The target was the regulatory protein ArsR from the Bacillus cereus group.

Target sequence: MKNLEKYRGFADKLEDFADKLKIMAHPDRLRILNLLMEGDSKNGKQIYKELNMAQSTLSQHLTKLRMHQLIYGRRKGVEIYYDINDSLVCKVIGILSEDSSKKKAV

Starting antibody Fv: VH: QVELVQSGAEVKKPGESLKISCKGSGYNFTVFIIGWVRQAPGKGLEWMGEIKSGSGGTEYSPSFQGQVTISADKSISTAYLQWSSLKASDTAMYYCARRLRVLNYFDYWGQGTLVTVSS VL: DIALTQPASVSGSPGQSITISCTGTSSDVGDLYPVSWYQQHPGKAPKLMIYEDSNRPSGVSNRFSGSKSGNTASLTISGLQAEDEADYYCSSRDRSNNHVVFGGGTKLTVL

A model of the two together, with the target as the first chain:
């Protein structure tokens, strides 16, 4: 029965991975994740300013990312600081980072 | 085509300062952490510390805290390891290696910089 | 602080399988963090062979396999070849301070 438990555990992992990948598949959410990967944790004002993103749009993206556990928030006084603690996110941004170093063909 | 290229071998005397470098290419340097690893002659690997290349945040092994300085210049994708006053016991091979935050492994390593400190 | 204990040396003949162990002291908060394994030939930089206990990077032979049970990780090399003669290091993180820790290393000799 160990093989059955392994298959069930793998199937649950695939569903979780697929849900996370769906949430990551948006250019604005990838920009937010990349920004958080490049530095320390950031509050909403720092993200809004650095990405030049509409505040309401940013709030919607941060909510979606947080609800699916792609980022977490920690309250420091009146501000919430966001950061990444998910291995899938780190791996995806790492792979995309390697593509960003390539030169475009003319 | 990810590469970490380190500066060349150094021969120094005790008391001298030294700064060695590790240049990353083929990836976005600021997304990764650069770790420094020492290997004394005939000995094993020792983690010295690391730097978040984007923010400049550092972490040091207690054995090396106050002994070295780790820094980075993200505009040229380069991390540094620096001594203000070398000792003979600093004779070793020094490697840089990269990892992603959260992940517990170094996927690419520099070629190493041999530092020899002798009278 | 966590320590990762490896045997100082192991040996085997060509074609045999060998296993290198890496045992951590348990932290006060749980299991051993994911383990990575590195191969180092004399005068060369370490090379990642196994990550996250059992995964192989692209380009690493399937003769190398990793596993972890409790606080002991294992690297197994099957079909031993002369070029496998090298030093092997395990690595993990210390849960209490998030520092990287390397095992003491194991010298593999191919007879």
């Amino acid at each position: 029965m160990k093989n059955l438990e392994k298959y069930r555990g793998f199937a649950d992992k695939l569903e979780d991975f697929a849900d996370k990948l769906k949430i990551m598949a948006h250019p604005d959410r990838l920009r937010i994740l990349n920004l958080l990967m490049e530095g320390d944790s950031k509050n909403g004002k720092q993200i809004y300013k650095e990405l030049n993103m509409a505040q309401s749009t940013l709030s919607q993206h941060l909510t979606k990312l947080r609800m699916h556990q792609l980022i977490y928030g920690r309250r420091k006084g009146v501000e919430i600081y966001y950061d990444i603690n998910d291995s899938l996110v780190c791996k995806v941004i790492g792979i995309l980072s390697e593509d960003s170093s390539k030169k475009k063909a003319v | 085509q990810v590469e970490l290229v380190q500066s060349g071998a150094e021969v120094k005397k005790p008391g001298e300062s030294l700064k060695i470098s590790c240049k990353g290419s083929g990836y976005n340097f600021t997304v990764f952490i650069i770790g420094w690893v020492r290997q004394a002659p005939g000995k094993g690997l020792e983690w010295m510390g690391e730097i978040k290349s984007g923010s400049g945040g550092t972490e040091y092994s207690p054995s090396f805290q106050g002994q070295v300085t780790i820094s980075a210049d993200k505009s040229i994708s380069t991390a540094y390891l620096q001594w203000s006053s070398l000792k003979a016991s600093d004779t070793a091979m020094y490697y840089c290696a990269r990892r992603l935050r959260v992940l517990n492994y170094f996927d690419y390593w520099g070629q190493g910089t041999l530092v020899t400190v002798s009278s | 602080d966590i320590a990762l204990t490896q045997p100082a040396s192991v040996s085997g003949s060509p074609g045999q399988s060998i296993t290198i162990s890496c045992t951590g002291t348990s932290s006060d908060v749980g299991d051993l963090y994911p383990v990575s394994w590195y191969q180092q030939h004399p005068g060369k930089a370490p090379k990642l062979m196994i990550y996250e206990d059992s995964n192989r990077p692209s380009g690493v032979s399937n003769r190398f396999s990793g596993s972890k049970s409790g606080n002991t990780a294992s690297l197994t090399i099957s079909g031993l070849q002369a070029e496998d003669e090298a030093d092997y290091y395990c690595s993990s993180r210390d849960r209490s301070n998030n520092h990287v820790v390397f095992g003491g290393g194991t010298k593999l000799t191919v007879l």

Every structure and outcome here was computed, with each verdict resting on a score for a predicted interface rather than on an experiment.

## Round 1: H:Val102Leu

H:Val102 in CDR-H3 lay against target residues Asn85, Ser87 and Cys90 (H: and L: mark the antibody's sequentially numbered chains; target residues have no prefix). Leucine ranked higher and became the parent. It kept those contacts and added Asp86, although H:Arg101 lost touch with Met37. The extra carbon probably let it cover more of this patch.

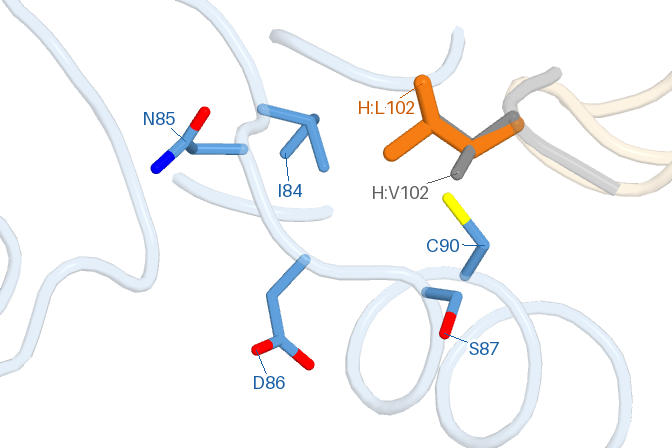
H:Val102Leu beside Asn85, Asp86, Ser87 and Cys90, with the old side chain gray, the new one orange and target residues blue. Here and below, any dashes link polar atoms that lie close in one sampled model; the description keeps to bonds found in a majority of the models.

## Round 2: H:Ser55Leu

In CDR-H2, H:Ser55 touched Gly39 and shared a backbone-to-backbone hydrogen bond with Glu38. Leucine was predicted to impair binding and was dropped. It contacted Glu38, Gly39 and Asp40, and H:Arg101 regained Met37, but the hydrogen bond disappeared. A greasy side chain may be poorly suited to a spot between two acidic residues.

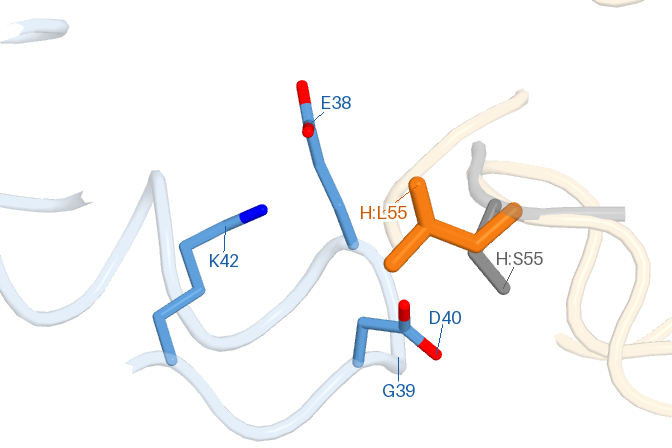
H:Ser55Leu with Glu38, Gly39, Asp40 and Lys42.

## Round 3: H:Gly54Ser/H:Leu100Gly

H:Gly54 in CDR-H2 only grazed Glu38, while H:Leu100 in CDR-H3 rested on Cys90 and Gly94. The pair ranked far lower, so the parent stayed. The variant could not be placed reliably on the target. Removing the leucine may have left a cavity, or serine may have strained CDR-H2, but the two effects could not be separated.

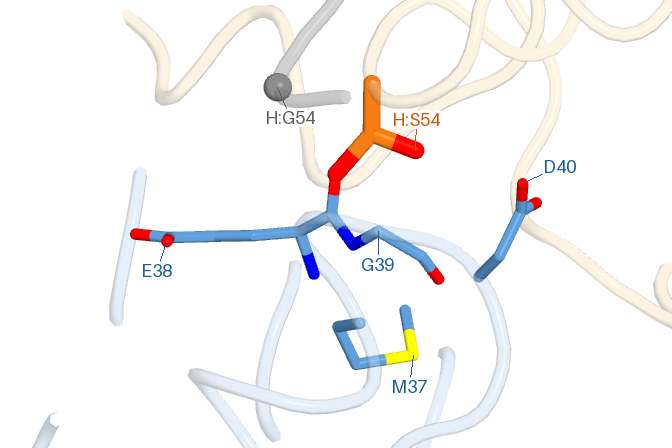
H:Gly54Ser with Met37, Glu38, Gly39 and Asp40.

## Round 4: H:Ser55Met

Methionine replaced the serine that touched Gly39 and bonded to the Glu38 backbone. Predicted affinity decreased, and the edit was discarded. Both interactions survived, so the contacts did not explain the drop. As with leucine, a hydrophobic group in polar surroundings was a plausible cause.

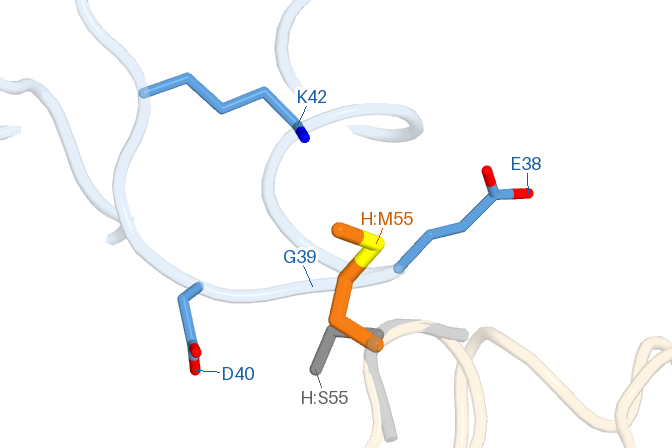
H:Ser55Met near Glu38, Gly39, Asp40 and Lys42.

## Round 5: H:Arg98Lys

H:Arg98, at the base of CDR-H3, formed a salt bridge with the target's Glu98. Lysine was inferior by the score, and arginine remained. The bridge persisted, suggesting that charge alone was not enough. Arginine's broad guanidinium group may offer the carboxylate better hydrogen-bonding geometry than a single amine does.

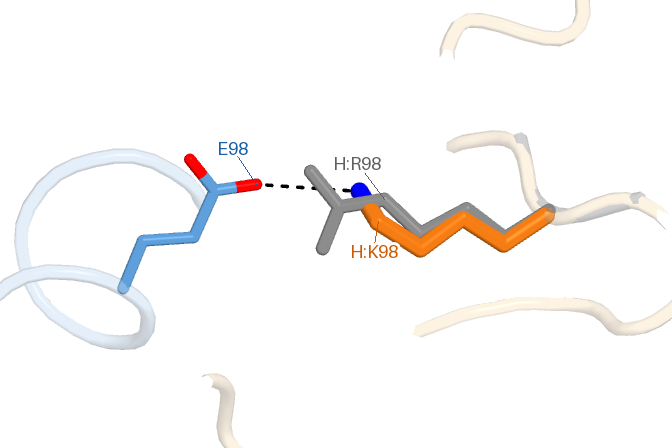
H:Arg98Lys and the target's Glu98.

## Round 6: H:Leu100His

This edit put histidine in place of the leucine lying on Cys90 and Gly94. It was predicted to be strongly deleterious and was not kept. No dependable binding arrangement emerged. Glycine leaves a shallow hollow on a helix surface, and an aliphatic side chain probably fills it better than a rigid, polar ring.

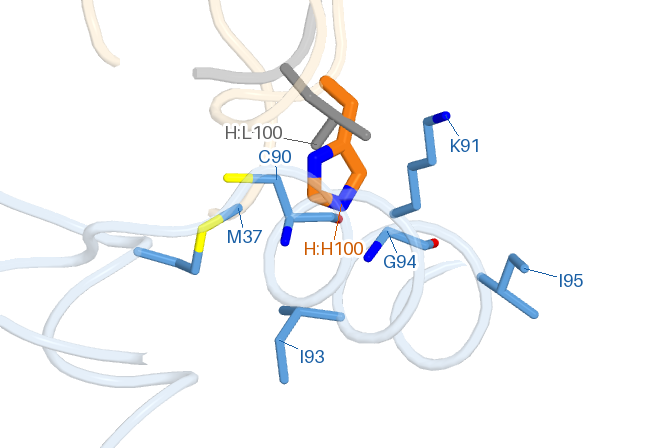
H:Leu100His laid onto the parent's pose, with Met37, Cys90, Lys91, Ile93 and Gly94.

## Round 7: H:Asn28Asp

H:Asn28 in CDR-H1 leaned on Ser97, and their backbones were hydrogen-bonded. Aspartate was predicted to be neutral, leaving the parent unchanged. It still touched Ser97 but lost the bond. H:Thr30 also let go of Glu38, and H:Ser55 of Gly39, while H:Lys52 and H:Ser55 gained hydrogen bonds to the Gly39 and Glu38 backbones, respectively. These shifts may have cancelled out.

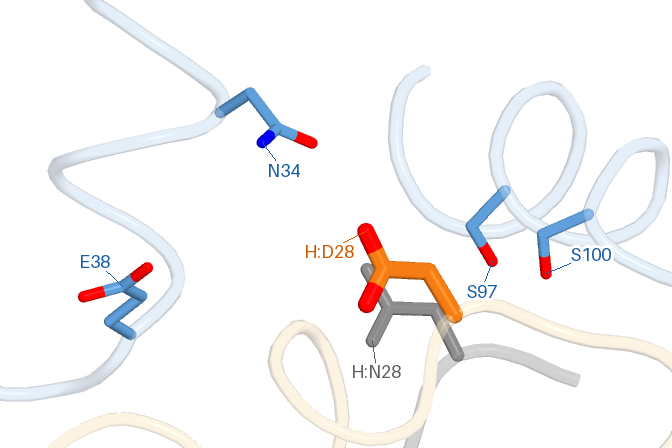
H:Asn28Asp with Asn34, Glu38, Ser97 and Ser100.

## Round 8: H:Arg101Lys

H:Arg101 in CDR-H3 made a salt bridge with Asp83 and hydrogen bonds to the backbones of Leu36 and Gly39. With lysine, predicted affinity increased, and this variant became the parent. Lysine preserved those interactions and added packing against Met37 and Ile84, while H:Ser55 lost its Gly39 contact. The slimmer side chain probably fitted this site more closely. The same substitution had ranked lower at H:Arg98, so its value depended on the surroundings.

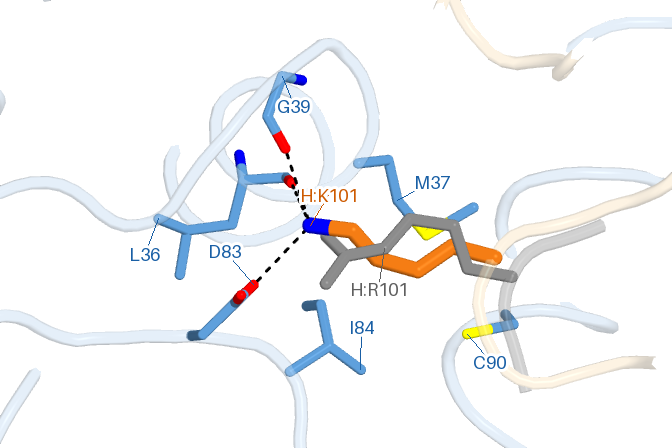
H:Arg101Lys among Leu36, Met37, Gly39, Asp83 and Ile84.

## Round 9: H:Asn28Pro/L:Glu52Ala

H:Asn28 held its backbone bond to Ser97, and L:Glu52 in CDR-L2 formed a salt bridge with Lys91. Replacing both sharply reduced predicted affinity, and neither edit was retained. Proline, which has no backbone NH, touched Ser97 and Glu98 without the bond, and alanine made no lasting contact. Among other shifts, H:Val2 lost Glu98, H:Val31 lost Ile93, and H:Phe32 moved from Gly94 to Glu98. Since the backbone bond had been dispensable in round 7, the missing bridge or the disturbed packing seemed likelier causes.

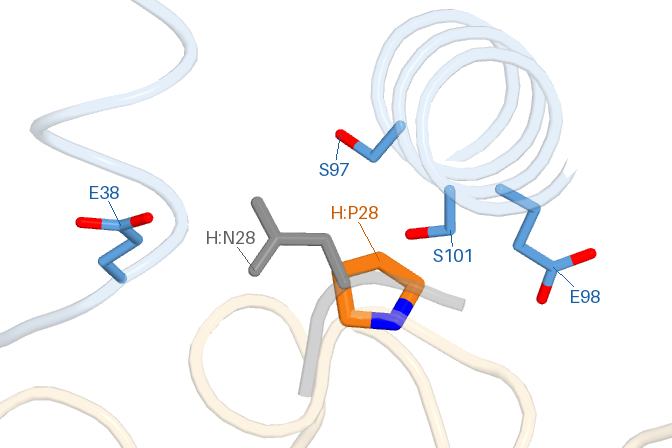
H:Asn28Pro with Glu38, Ser97, Glu98 and Ser101.

## Round 10: H:Tyr27Trp/H:Tyr105Leu

H:Tyr27 in CDR-H1 sat against Glu98, whereas H:Tyr105 in CDR-H3 merely brushed Lys91. The variant ranked about level with the parent, which stayed. Tryptophan kept the Glu98 contact, and leucine had no consistent partner. H:Leu100 lost Gly94 and H:Lys101 lost Ile84. Both positions appeared tolerant, though opposing effects could have masked each other.

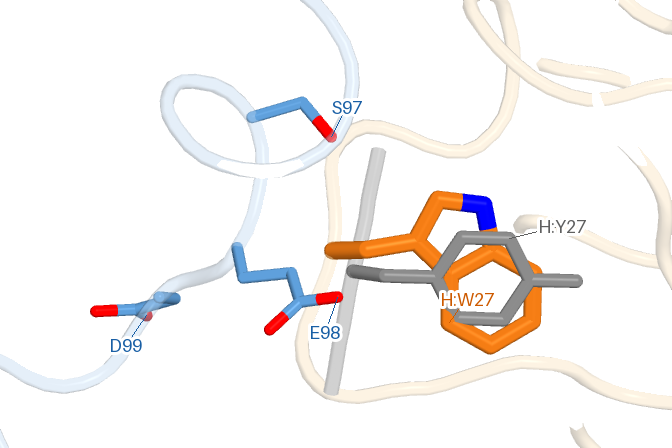
H:Tyr27Trp beside Ser97, Glu98 and Asp99.

## Round 11: H:Asn28Thr/H:Gly57Ser

H:Asn28 engaged Ser97 as before, and H:Gly57 in CDR-H2 had no stable target contact. Together the edits were predicted to improve binding, and both entered the parent. Threonine kept the Ser97 interactions and added another hydrogen bond to its backbone. Serine bonded to Asp40, while H:Val31 lost Met37. Either small hydroxyl side chain could have supplied the gain, as neither was tested alone.

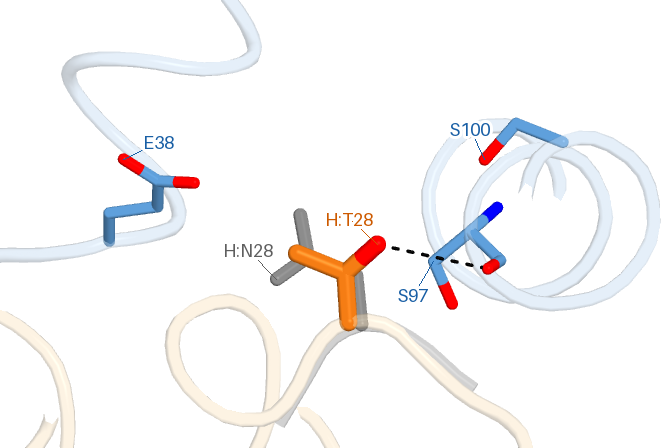
H:Asn28Thr with Glu38, Ser97 and Ser100.

## Round 12: H:Tyr27Gly/H:Leu103Asn

H:Tyr27 contacted Glu98, and H:Leu103 in CDR-H3 lay across Ser87 and Lys91. The combination was predicted to be deleterious and was set aside. Glycine gave up Glu98 and made a backbone hydrogen bond to Ser101, while asparagine retained only Lys91. H:Thr28 lost its backbone-to-backbone bond, and CDR-H1 came away from Ile93 and Gly94. Added contacts elsewhere with Met37, Ser87 and Cys90 apparently did not compensate, though either edit could have been responsible.

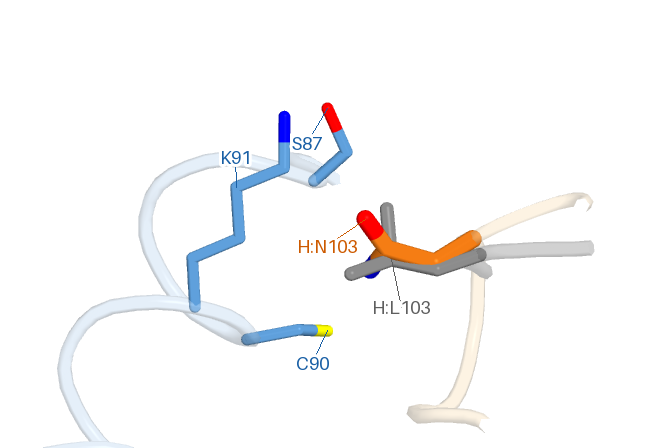
H:Leu103Asn near Ser87, Cys90 and Lys91.

## Round 13: H:Ser55Ala/H:Leu102Asp

In this parent, H:Ser55 bonded to the Glu38 backbone and touched Gly39, while H:Leu102 covered Ile84, Asn85, Asp86 and Cys90. The variant ranked lower and was dropped. Alanine reproduced serine's contacts, but aspartate only skimmed Ile84 and Cys90, and H:Leu100 lost Cys90. A short, charged residue near Asp86 was the likelier problem, although alanine may have contributed.

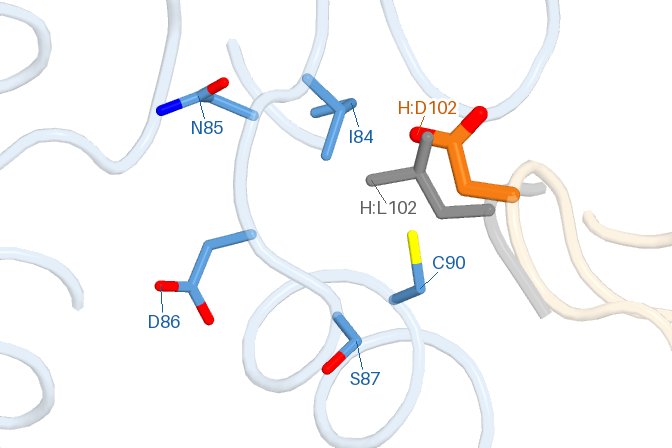
H:Leu102Asp with Ile84, Asn85, Asp86, Ser87 and Cys90.

## Round 14: L:Glu52Asp

This edit shortened the acidic side chain paired with Lys91 by one carbon. Predicted affinity was essentially unchanged, and the parent kept glutamate. Aspartate still formed the salt bridge, perhaps because the flexible lysine could make up the distance.

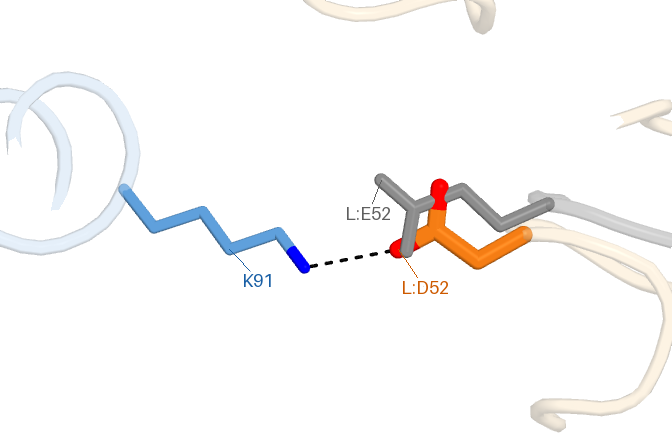
L:Glu52Asp and Lys91.

## Round 15: H:Ser55His

Histidine replaced the serine contacting Glu38 and Gly39. The edit was neutral by the score and was not carried forward. Histidine maintained the backbone bond and lay against both residues, and H:Lys52 gained contact with Gly39. Because this bulky but polar residue was tolerated, hydrophobicity seemed a better explanation than size for the leucine and methionine results.

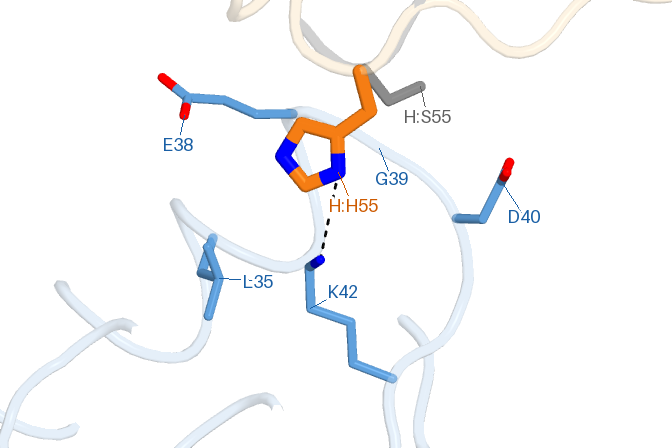
H:Ser55His with Leu35, Glu38, Gly39, Asp40 and Lys42.

## The best design

The round 11 variant, carrying H:Asn28Thr/H:Gly57Ser/H:Arg101Lys/H:Val102Leu, finished as the best design. It ranked far above the start, and its interface was predicted with confidence.

Final sequences: VH: QVELVQSGAEVKKPGESLKISCKGSGYTFTVFIIGWVRQAPGKGLEWMGEIKSGSGSTEYSPSFQGQVTISADKSISTAYLQWSSLKASDTAMYYCARRLKLLNYFDYWGQGTLVTVSS VL: DIALTQPASVSGSPGQSITISCTGTSSDVGDLYPVSWYQQHPGKAPKLMIYEDSNRPSGVSNRFSGSKSGNTASLTISGLQAEDEADYYCSSRDRSNNHVVFGGGTKLTVL

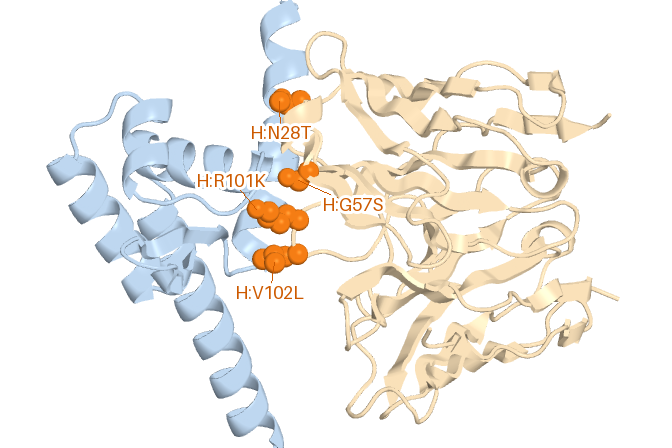
The final complex, with the target pale blue, the binder pale orange and side chains that differ from the start as orange spheres.

## What this target wanted

The predictions favored a hydrophobic CDR-H3 surface, with H:Leu100 on Cys90 and Gly94 and H:Leu102 across Ile84 to Asp86. H:Leu103 on Ser87 and Lys91 extended it, and an aromatic at H:27 covered Glu98, though support for those two came only from paired edits.

Complementary charges surrounded this packing. Lysine was preferred at H:101 for Asp83 and arginine at H:98 for Glu98, while either acid at L:52 served for Lys91. H:Lys52 paired with Asp40 but was never varied. Polar residues suited the edges: serine or histidine at H:55, and threonine at H:28 together with serine at H:57.

The predictions argued against histidine at H:100 and long hydrophobic side chains at H:55. With less certainty, since each came with another edit, they also disfavored glycine at H:100 or H:27, serine at H:54, aspartate at H:102, asparagine at H:103, proline at H:28 and removal of the L:52 charge.